# An antibody Fv against an Rrf2 family regulator

The target is an Rrf2 family transcriptional regulator from Dictyobacter arantiisoli. The site combines a charged stretch of strands, loops and a short helix with a partly nonpolar helix near the C-terminus.

Target sequence: MPEQEDMMSIETSMGSGWFAVAVQALVVLARTEGNCSSSMIACSLKAHAVFLRRVMAQLVRSDIVEVREGRDGGYRLSRAAECITLADVYKAVHGVGALDLSPYEAHSDCTFTCRISAVMHAISNEVDEQVQITLTQHTIAQIVAKAL

Starting Fv: VH: EVQLQESGPSLVKPSQTLSLTCSVTGDSDTFGAWSWIRKFPGNKLEYMGYIRRSGKAYYHPSLKSRISITRDTSKNQYYLQLNSVTTEDTATYYCASDSLSVWGAGTTVTVSS VL: DIVLTQSPATLSVTPGDSVSLSCRASQSNNNVLHWYQQKSHESPRLLIKYVDQLVSGIPSRFSGSGSGTDFTLSINSVETEDFGMYFCQQGNPNLRTFGGGTKLEIK

Structure prediction before any mutation:
Amino acid sequence: MPEQEDMMSIETSMGSGWFAVAVQALVVLARTEGNCSSSMIACSLKAHAVFLRRVMAQLVRSDIVEVREGRDGGYRLSRAAECITLADVYKAVHGVGALDLSPYEAHSDCTFTCRISAVMHAISNEVDEQVQITLTQHTIAQIVAKAL
Amino acid sequence: EVQLQESGPSLVKPSQTLSLTCSVTGDSDTFGAWSWIRKFPGNKLEYMGYIRRSGKAYYHPSLKSRISITRDTSKNQYYLQLNSVTTEDTATYYCASDSLSVWGAGTTVTVSS
Amino acid sequence: DIVLTQSPATLSVTPGDSVSLSCRASQSNNNVLHWYQQKSHESPRLLIKYVDQLVSGIPSRFSGSGSGTDFTLSINSVETEDFGMYFCQQGNPNLRTFGGGTKLEIK
């Protein structure tokens, strides 16, 4: 059962792996004319089909990918690759901001802890702004062009 | 197999709204989004924006205050509105697929003061 | 905005000549650059995508090259059907722009 162990390893690392697999899947779609089945994408990426379908579901929910049903169905981009930024992809599969500040939530009775929380949230906002700026400057099309 | 046809008035007065229709026939499910592009006298092309099948639109920043792109999926039609036109908006207007691989025949609009 | 400068503005040639059309970008577009042909009274036609990827159905006498900010469309042995306008287009995120075009005309 070597594939079951590979599945568990993939799911254990899902956070960082989701963005990478999403970008790779979108590059495959951008290079393919017509619809692409999940099995074709999984084969190209050497990824497990179940994990890939979970990633693709988030991309569909975010209107980055469209799904078509039926015999000639599959996935395709919702728009041209040069209109899909890496920021769009990150938002679709990564969720909240780059820093987890839940440990810094203010306590009811400590002004020092509240001031630390405010400072850390300000810093986190700066980080999130820079992540957004950087990723918005890159598109799936740019990655396609580099891979050629 | 996919065909695009622009339609609308050929003459519009300054300060009015230019309204154009893109009719898509054939296998329209091939593309997920549709674009509007215009070509000015002197052969300058300008990308105006697109609309996704979901209805979400993107507009070039230089036009954002005046432009609206909408759709009617039951008619497979896509609409361009450009408000407050001037003679500088005189151009041939094209609709095209999202990758700009399939273009309509174009329709020439003159804005005459 | 990335400005695309095409040169020459007009190129006069005899059928059978080989030609090169230049497209220069004001800054790098990461090779997201496409070429279109537009003949008189026709719509633009996509010829080449991503600098050098020839579109299916386009004659092999057309080719593209370049990188960074300097790109070239080449036509080996121009045929009479090739005369018309040629445009480059870059796909920087959310800001697609076109070059001013090169007119290829018969000498």

All structures and changes in binding here come from computation, not measurement. Numbering is sequential along each chain. Binder residues are marked VH or VL, and unmarked residues belong to the target. Each variant is made from, and compared with, the best design so far, called the reference.

## VL at Glu82 and the C-terminal helix

VL G91H replaces a CDR-L3 glycine that only grazes Glu82. Predicted binding is far weaker. The variant has no reliable placement on the target, possibly because an imidazole ring needs more room than this position offers.

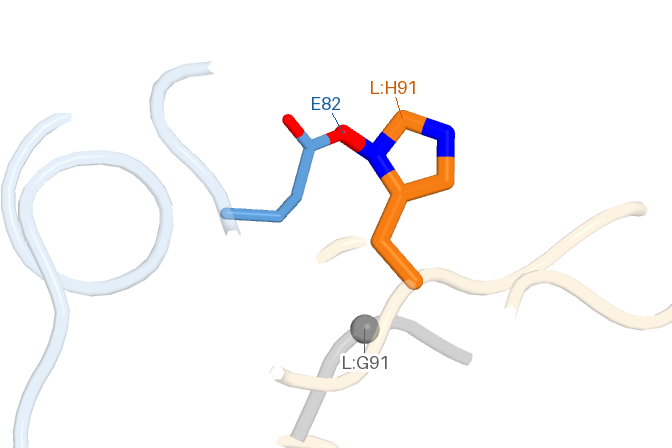
VL G91H is shown beside Glu82, with the old side chain in gray, the new one in orange and the target in blue. The close-ups each come from a single predicted structure, whose polar contacts are dashed; some don't hold up in repeat predictions, and the text doesn't count them.

VL Y50N changes the CDR-L2 tyrosine that lies against Ala141, Val144, Ala145 and Leu148. The calculation strongly disfavors it and gives no dependable complex. A short polar amide probably cannot cover this nonpolar patch as the ring does.

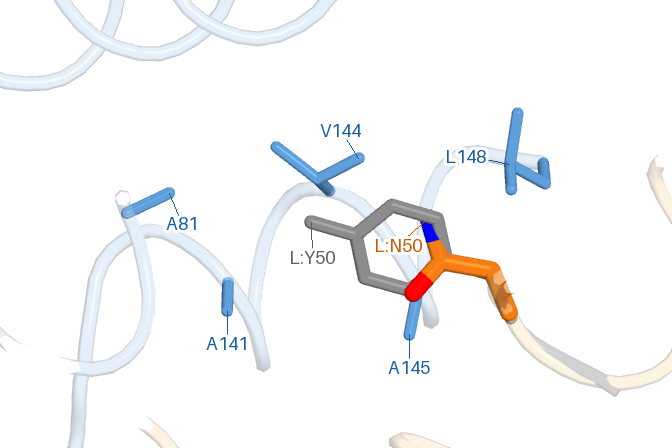
VL Y50N, overlaid on the reference pose, is shown with Ala81, Ala141, Val144, Ala145 and Leu148.

VL Y50F removes just the hydroxyl from the same tyrosine over the helix. This variant underperforms in silico. Phenylalanine keeps the same partners, and VL Asn92 gains a hydrogen bond to Gln142, so the contacts do not explain the loss.

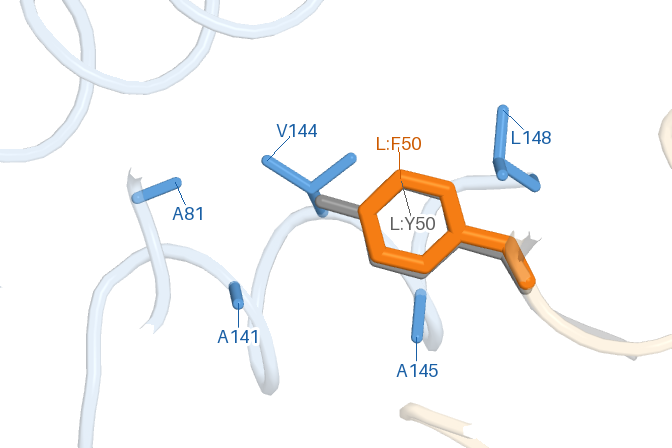
VL Y50F is shown with Ala81, Ala141, Val144, Ala145 and Leu148.

## Around Asp63 and the Arg76 to Cys83 segment

VL Tyr50 stays in place, and VH S99L alters a CDR-H3 serine in slight contact with Ala80. By the model, the variant is much less likely to bind. Its position on the target is uncertain, and leucine may be too bulky to fit here.

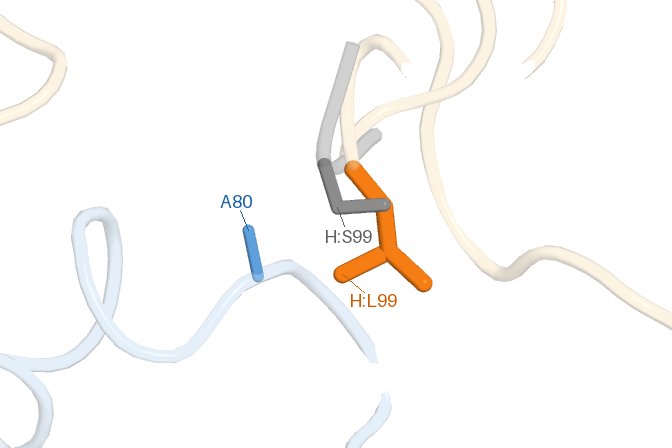
VH S99L is shown beside Ala80.

VH S54K exchanges a CDR-H2 serine that hydrogen-bonds to Asp63. Predicted binding is about the same, and the serine is retained. Lysine forms a salt bridge with Asp63, while VL Arg96 loses its packing against Glu82. The cost of ordering a flexible side chain may offset the new charge pair.

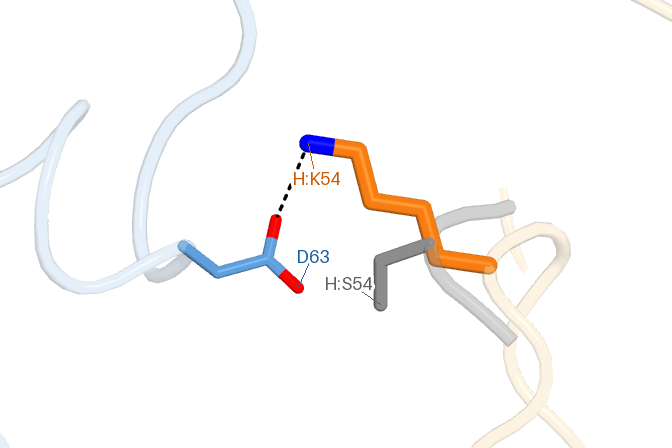
VH S54K is shown beside Asp63.

VL G91N puts an amide in place of the glycine at the edge of Glu82. The modelled interface deteriorates sharply, leaving no trustworthy arrangement. Together with the histidine result, this suggests a need for either glycine's small size or its backbone freedom.

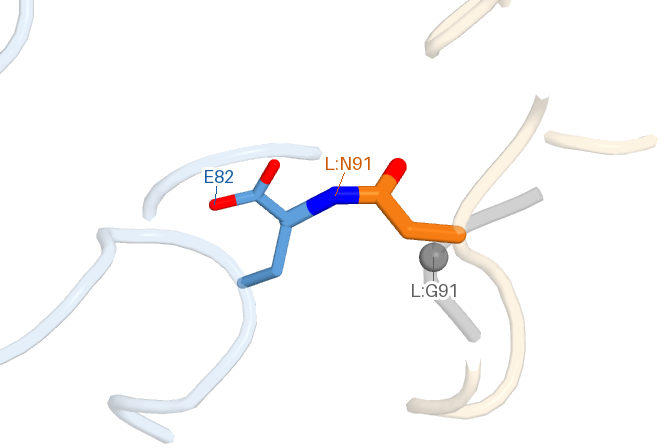
VL G91N is shown beside Glu82.

VH D98Y replaces the CDR-H3 aspartate resting against Arg79 and Ala80. It underperforms by a wide margin in silico. No well-defined complex emerges, perhaps because the large ring keeps CDR-H3 from approaching this target loop.

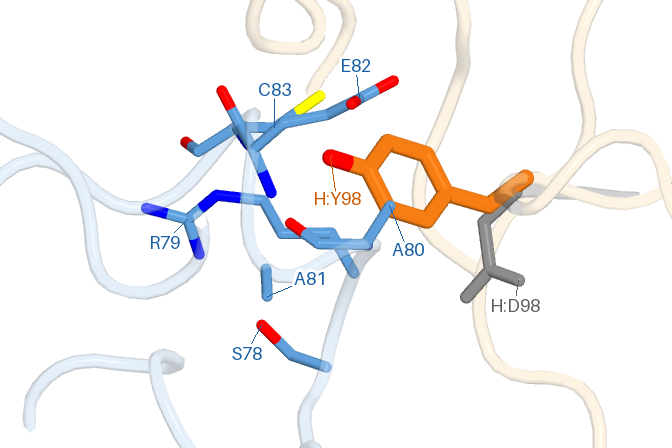
VH D98Y, overlaid on the reference pose, is shown with Ser78 through Cys83.

VH G32E adds an acidic side chain to a CDR-H1 glycine that brushes Glu66, Arg76 and Ser78. Predicted binding falls steeply, and the Fv cannot be placed with confidence. Crowding and repulsion from Glu66 are both plausible causes.

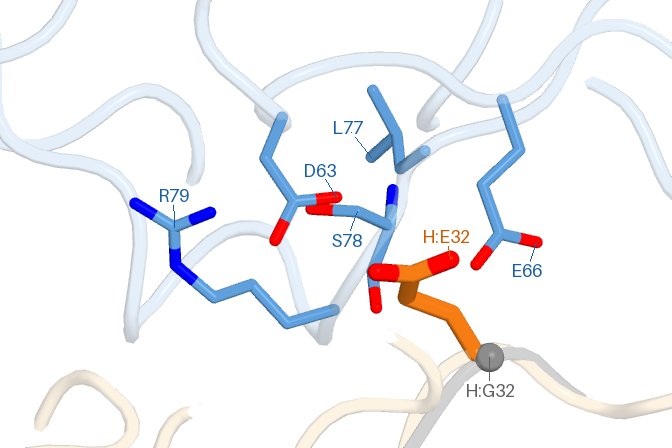
VH G32E, overlaid on the reference pose, is shown with Asp63, Glu66, Leu77, Ser78 and Arg79.

VH S54Q substitutes a longer neutral side chain for the serine bonded to Asp63. The calculation disfavors it. Glutamine keeps a hydrogen bond to Asp63 and also leans against it, while VL Pro93 gains contact with Cys83 and VH Tyr50 loses contact with Arg79. Length alone is an unlikely cause, since lysine is tolerated, but glutamine may disturb its neighbors without a compensating charge pair.

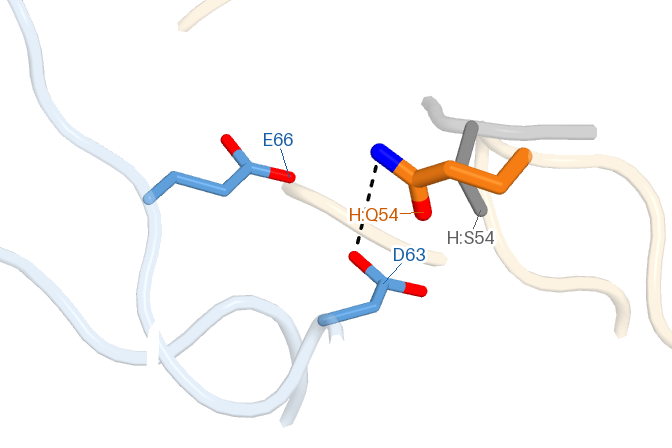
VH S54Q is shown with Asp63 and Glu66.

VL R96F replaces the CDR-L3 arginine that lies along Glu82 and forms a salt bridge with it. The modelled interface improves, and this variant becomes the reference. Phenylalanine sits against both Glu82 and Cys83. Packing by a rigid ring may be worth more here than a charge pair that is costly to strip of water.

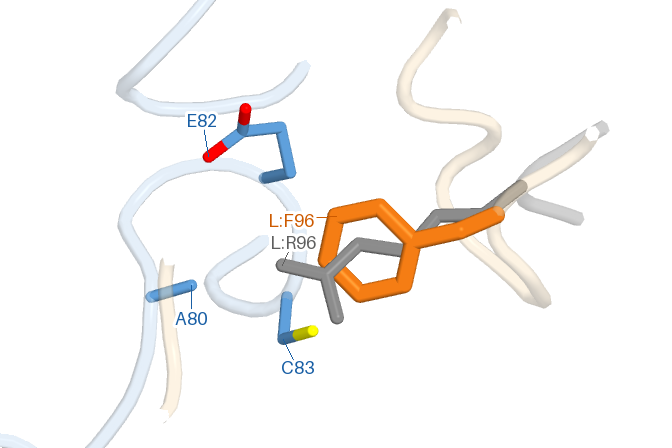
VL R96F is shown with Ala80, Glu82 and Cys83.

## CDR-L2 on the helix and CDR-H3 at Ala80

With VL Phe96 carried forward, VL Y50S shrinks the tyrosine covering Ala141, Val144, Ala145 and Leu148. Predicted binding is much weaker, with no reliable structure for the complex. As with asparagine, a small polar group appears unable to stand in for the aromatic surface.

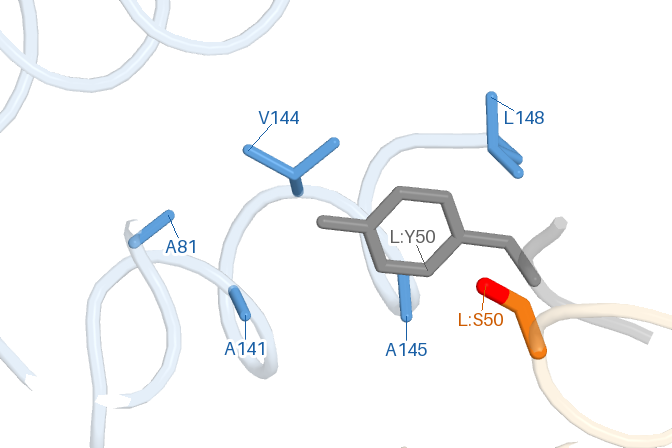
VL Y50S is shown with Ala81, Ala141, Val144, Ala145 and Leu148.

VH S99F introduces a ring where serine lightly meets Ala80. This substitution is heavily disfavored by the calculation, which settles on no convincing placement. Leucine and phenylalanine both point to limited room for a large hydrophobic group.

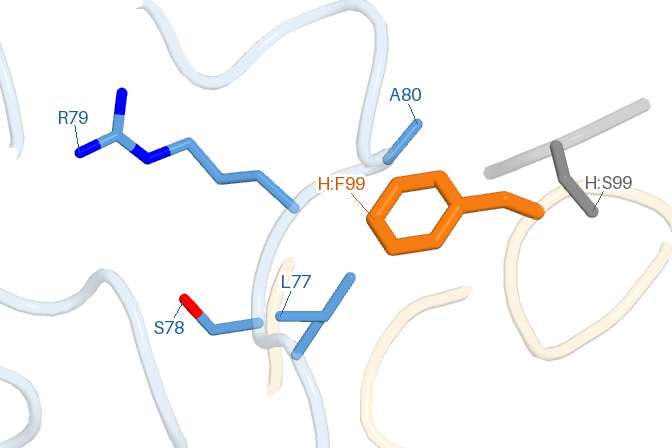
VH S99F is shown with Leu77, Ser78, Arg79 and Ala80.

## The VH loops over Asp63, Arg76 and Arg79

VH T30R changes a CDR-H1 threonine that, in the current reference, only skims Arg76. The variant performs about equally in silico and is not carried forward. Arginine reaches Glu33 to form a salt bridge, and VL Asn29 gains a hydrogen bond to Gln142. These contacts may add little because water competes for them at the rim of the site.

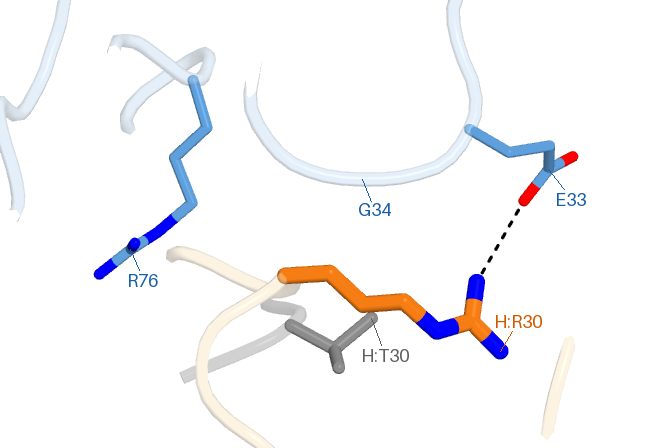
VH T30R is shown with Glu33, Gly34 and Arg76.

VH R52Q replaces a CDR-H2 arginine that forms a salt bridge with Asp63, hydrogen-bonds to its backbone and lies against the likewise positive Arg79. Predicted binding is stronger, making this the new reference. Glutamine keeps the backbone bond, hydrogen-bonds to the side chains of Asp63 and Arg79, and rests against Ser78 and Arg79. An amide can both donate and accept hydrogen bonds, so it probably serves both charged neighbors while removing the repulsion.

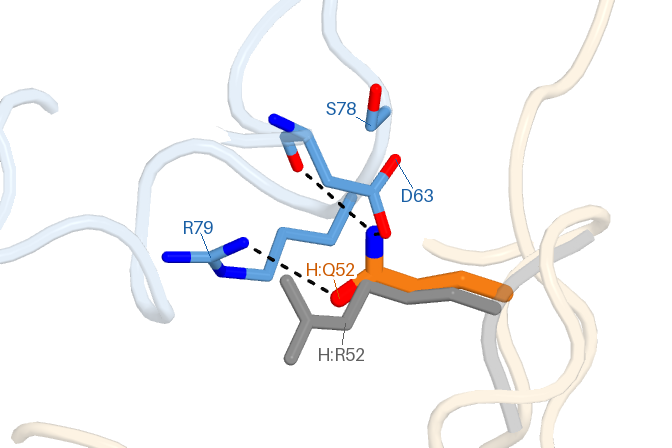
VH R52Q is shown with Asp63, Ser78 and Arg79.

On that background, VH D98N neutralizes the aspartate next to Arg79 and Ala80 with little change in size. It outperforms the reference in silico and takes its place. Asparagine stays against Ala80 and hydrogen-bonds to its backbone, although it no longer packs with Arg79 and VH Gln52 loses its Ser78 contact. The gain likely comes from the amide's hydrogen-bond donor, which aspartate lacks.

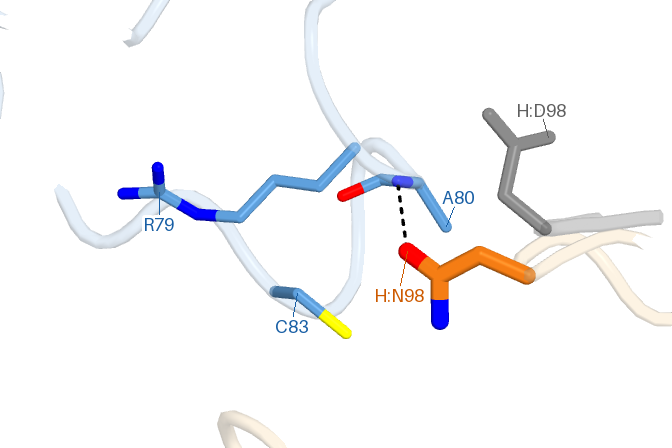
VH D98N is shown with Arg79, Ala80 and Cys83.

VH A33N enlarges a CDR-H1 alanine that sits against Arg79. The modelled interface deteriorates, so alanine stays. Asparagine keeps that contact and hydrogen-bonds to Asp63 and the Ser78 backbone. VH Arg53 also gains packing and a salt bridge with Asp63, and the VL Ser56 backbone bonds to Glu33. However, the bond from the VH Asp29 backbone to Arg76 is lost, as are the VH Tyr50 contact with Arg79 and the VH Gln52 bond to the Asp63 backbone. The displaced interactions seem to matter more than the new ones.

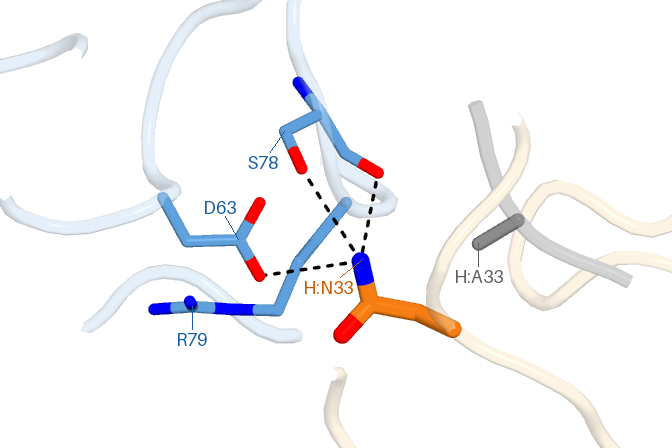
VH A33N is shown with Asp63, Ser78 and Arg79.

## The whole interface

The best design combines VL R96F, VH R52Q and VH D98N. Its predicted binding is far stronger than that of the starting Fv, and its interface is modelled with confidence.

Final Fv: VH: EVQLQESGPSLVKPSQTLSLTCSVTGDSDTFGAWSWIRKFPGNKLEYMGYIQRSGKAYYHPSLKSRISITRDTSKNQYYLQLNSVTTEDTATYYCASNSLSVWGAGTTVTVSS VL: DIVLTQSPATLSVTPGDSVSLSCRASQSNNNVLHWYQQKSHESPRLLIKYVDQLVSGIPSRFSGSGSGTDFTLSINSVETEDFGMYFCQQGNPNLFTFGGGTKLEIK

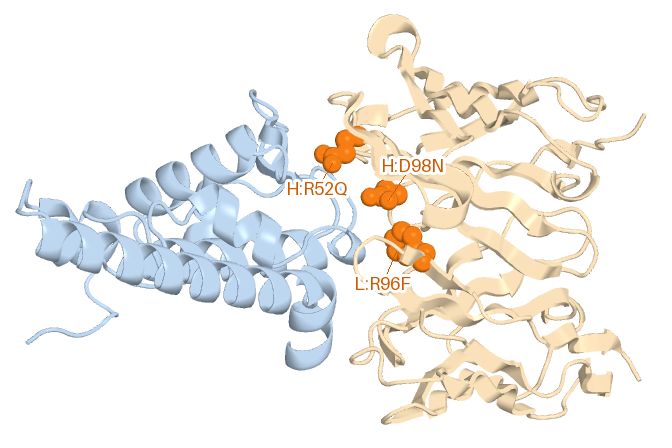
The final complex is shown with the target in pale blue, the binder in pale orange and the side chains that differ from the start as orange spheres.

On VL, the predictions favor aromatic side chains: VL Tyr50, with its hydroxyl, over the nonpolar helix face, and VL Phe96 against Glu82 and Cys83. On VH, they favor neutral amides at two positions, with VH Gln52 linking Asp63 and Arg79 and VH Asn98 bonding to the Ala80 backbone. Other modelled contacts, untested by substitution, include VH Asp29 with Arg68 and Arg76, VH Tyr50 with Arg79 and Cys83, VH Arg53 with Glu66, and VL His34 with Glu82.

The calculations also favor keeping VL Gly91, VH Gly32, VH Ala33 and VH Ser99 small, and they give no reason to lengthen VH Ser54. They argue against a bulky ring at VH position 98, a small polar residue at VL position 50, and a positive charge at VH position 52 beside Arg79. Added salt bridges from VH positions 30 and 54 bring no predicted gain, so this site appears to reward close fit and well-matched hydrogen bonds more than extra charge.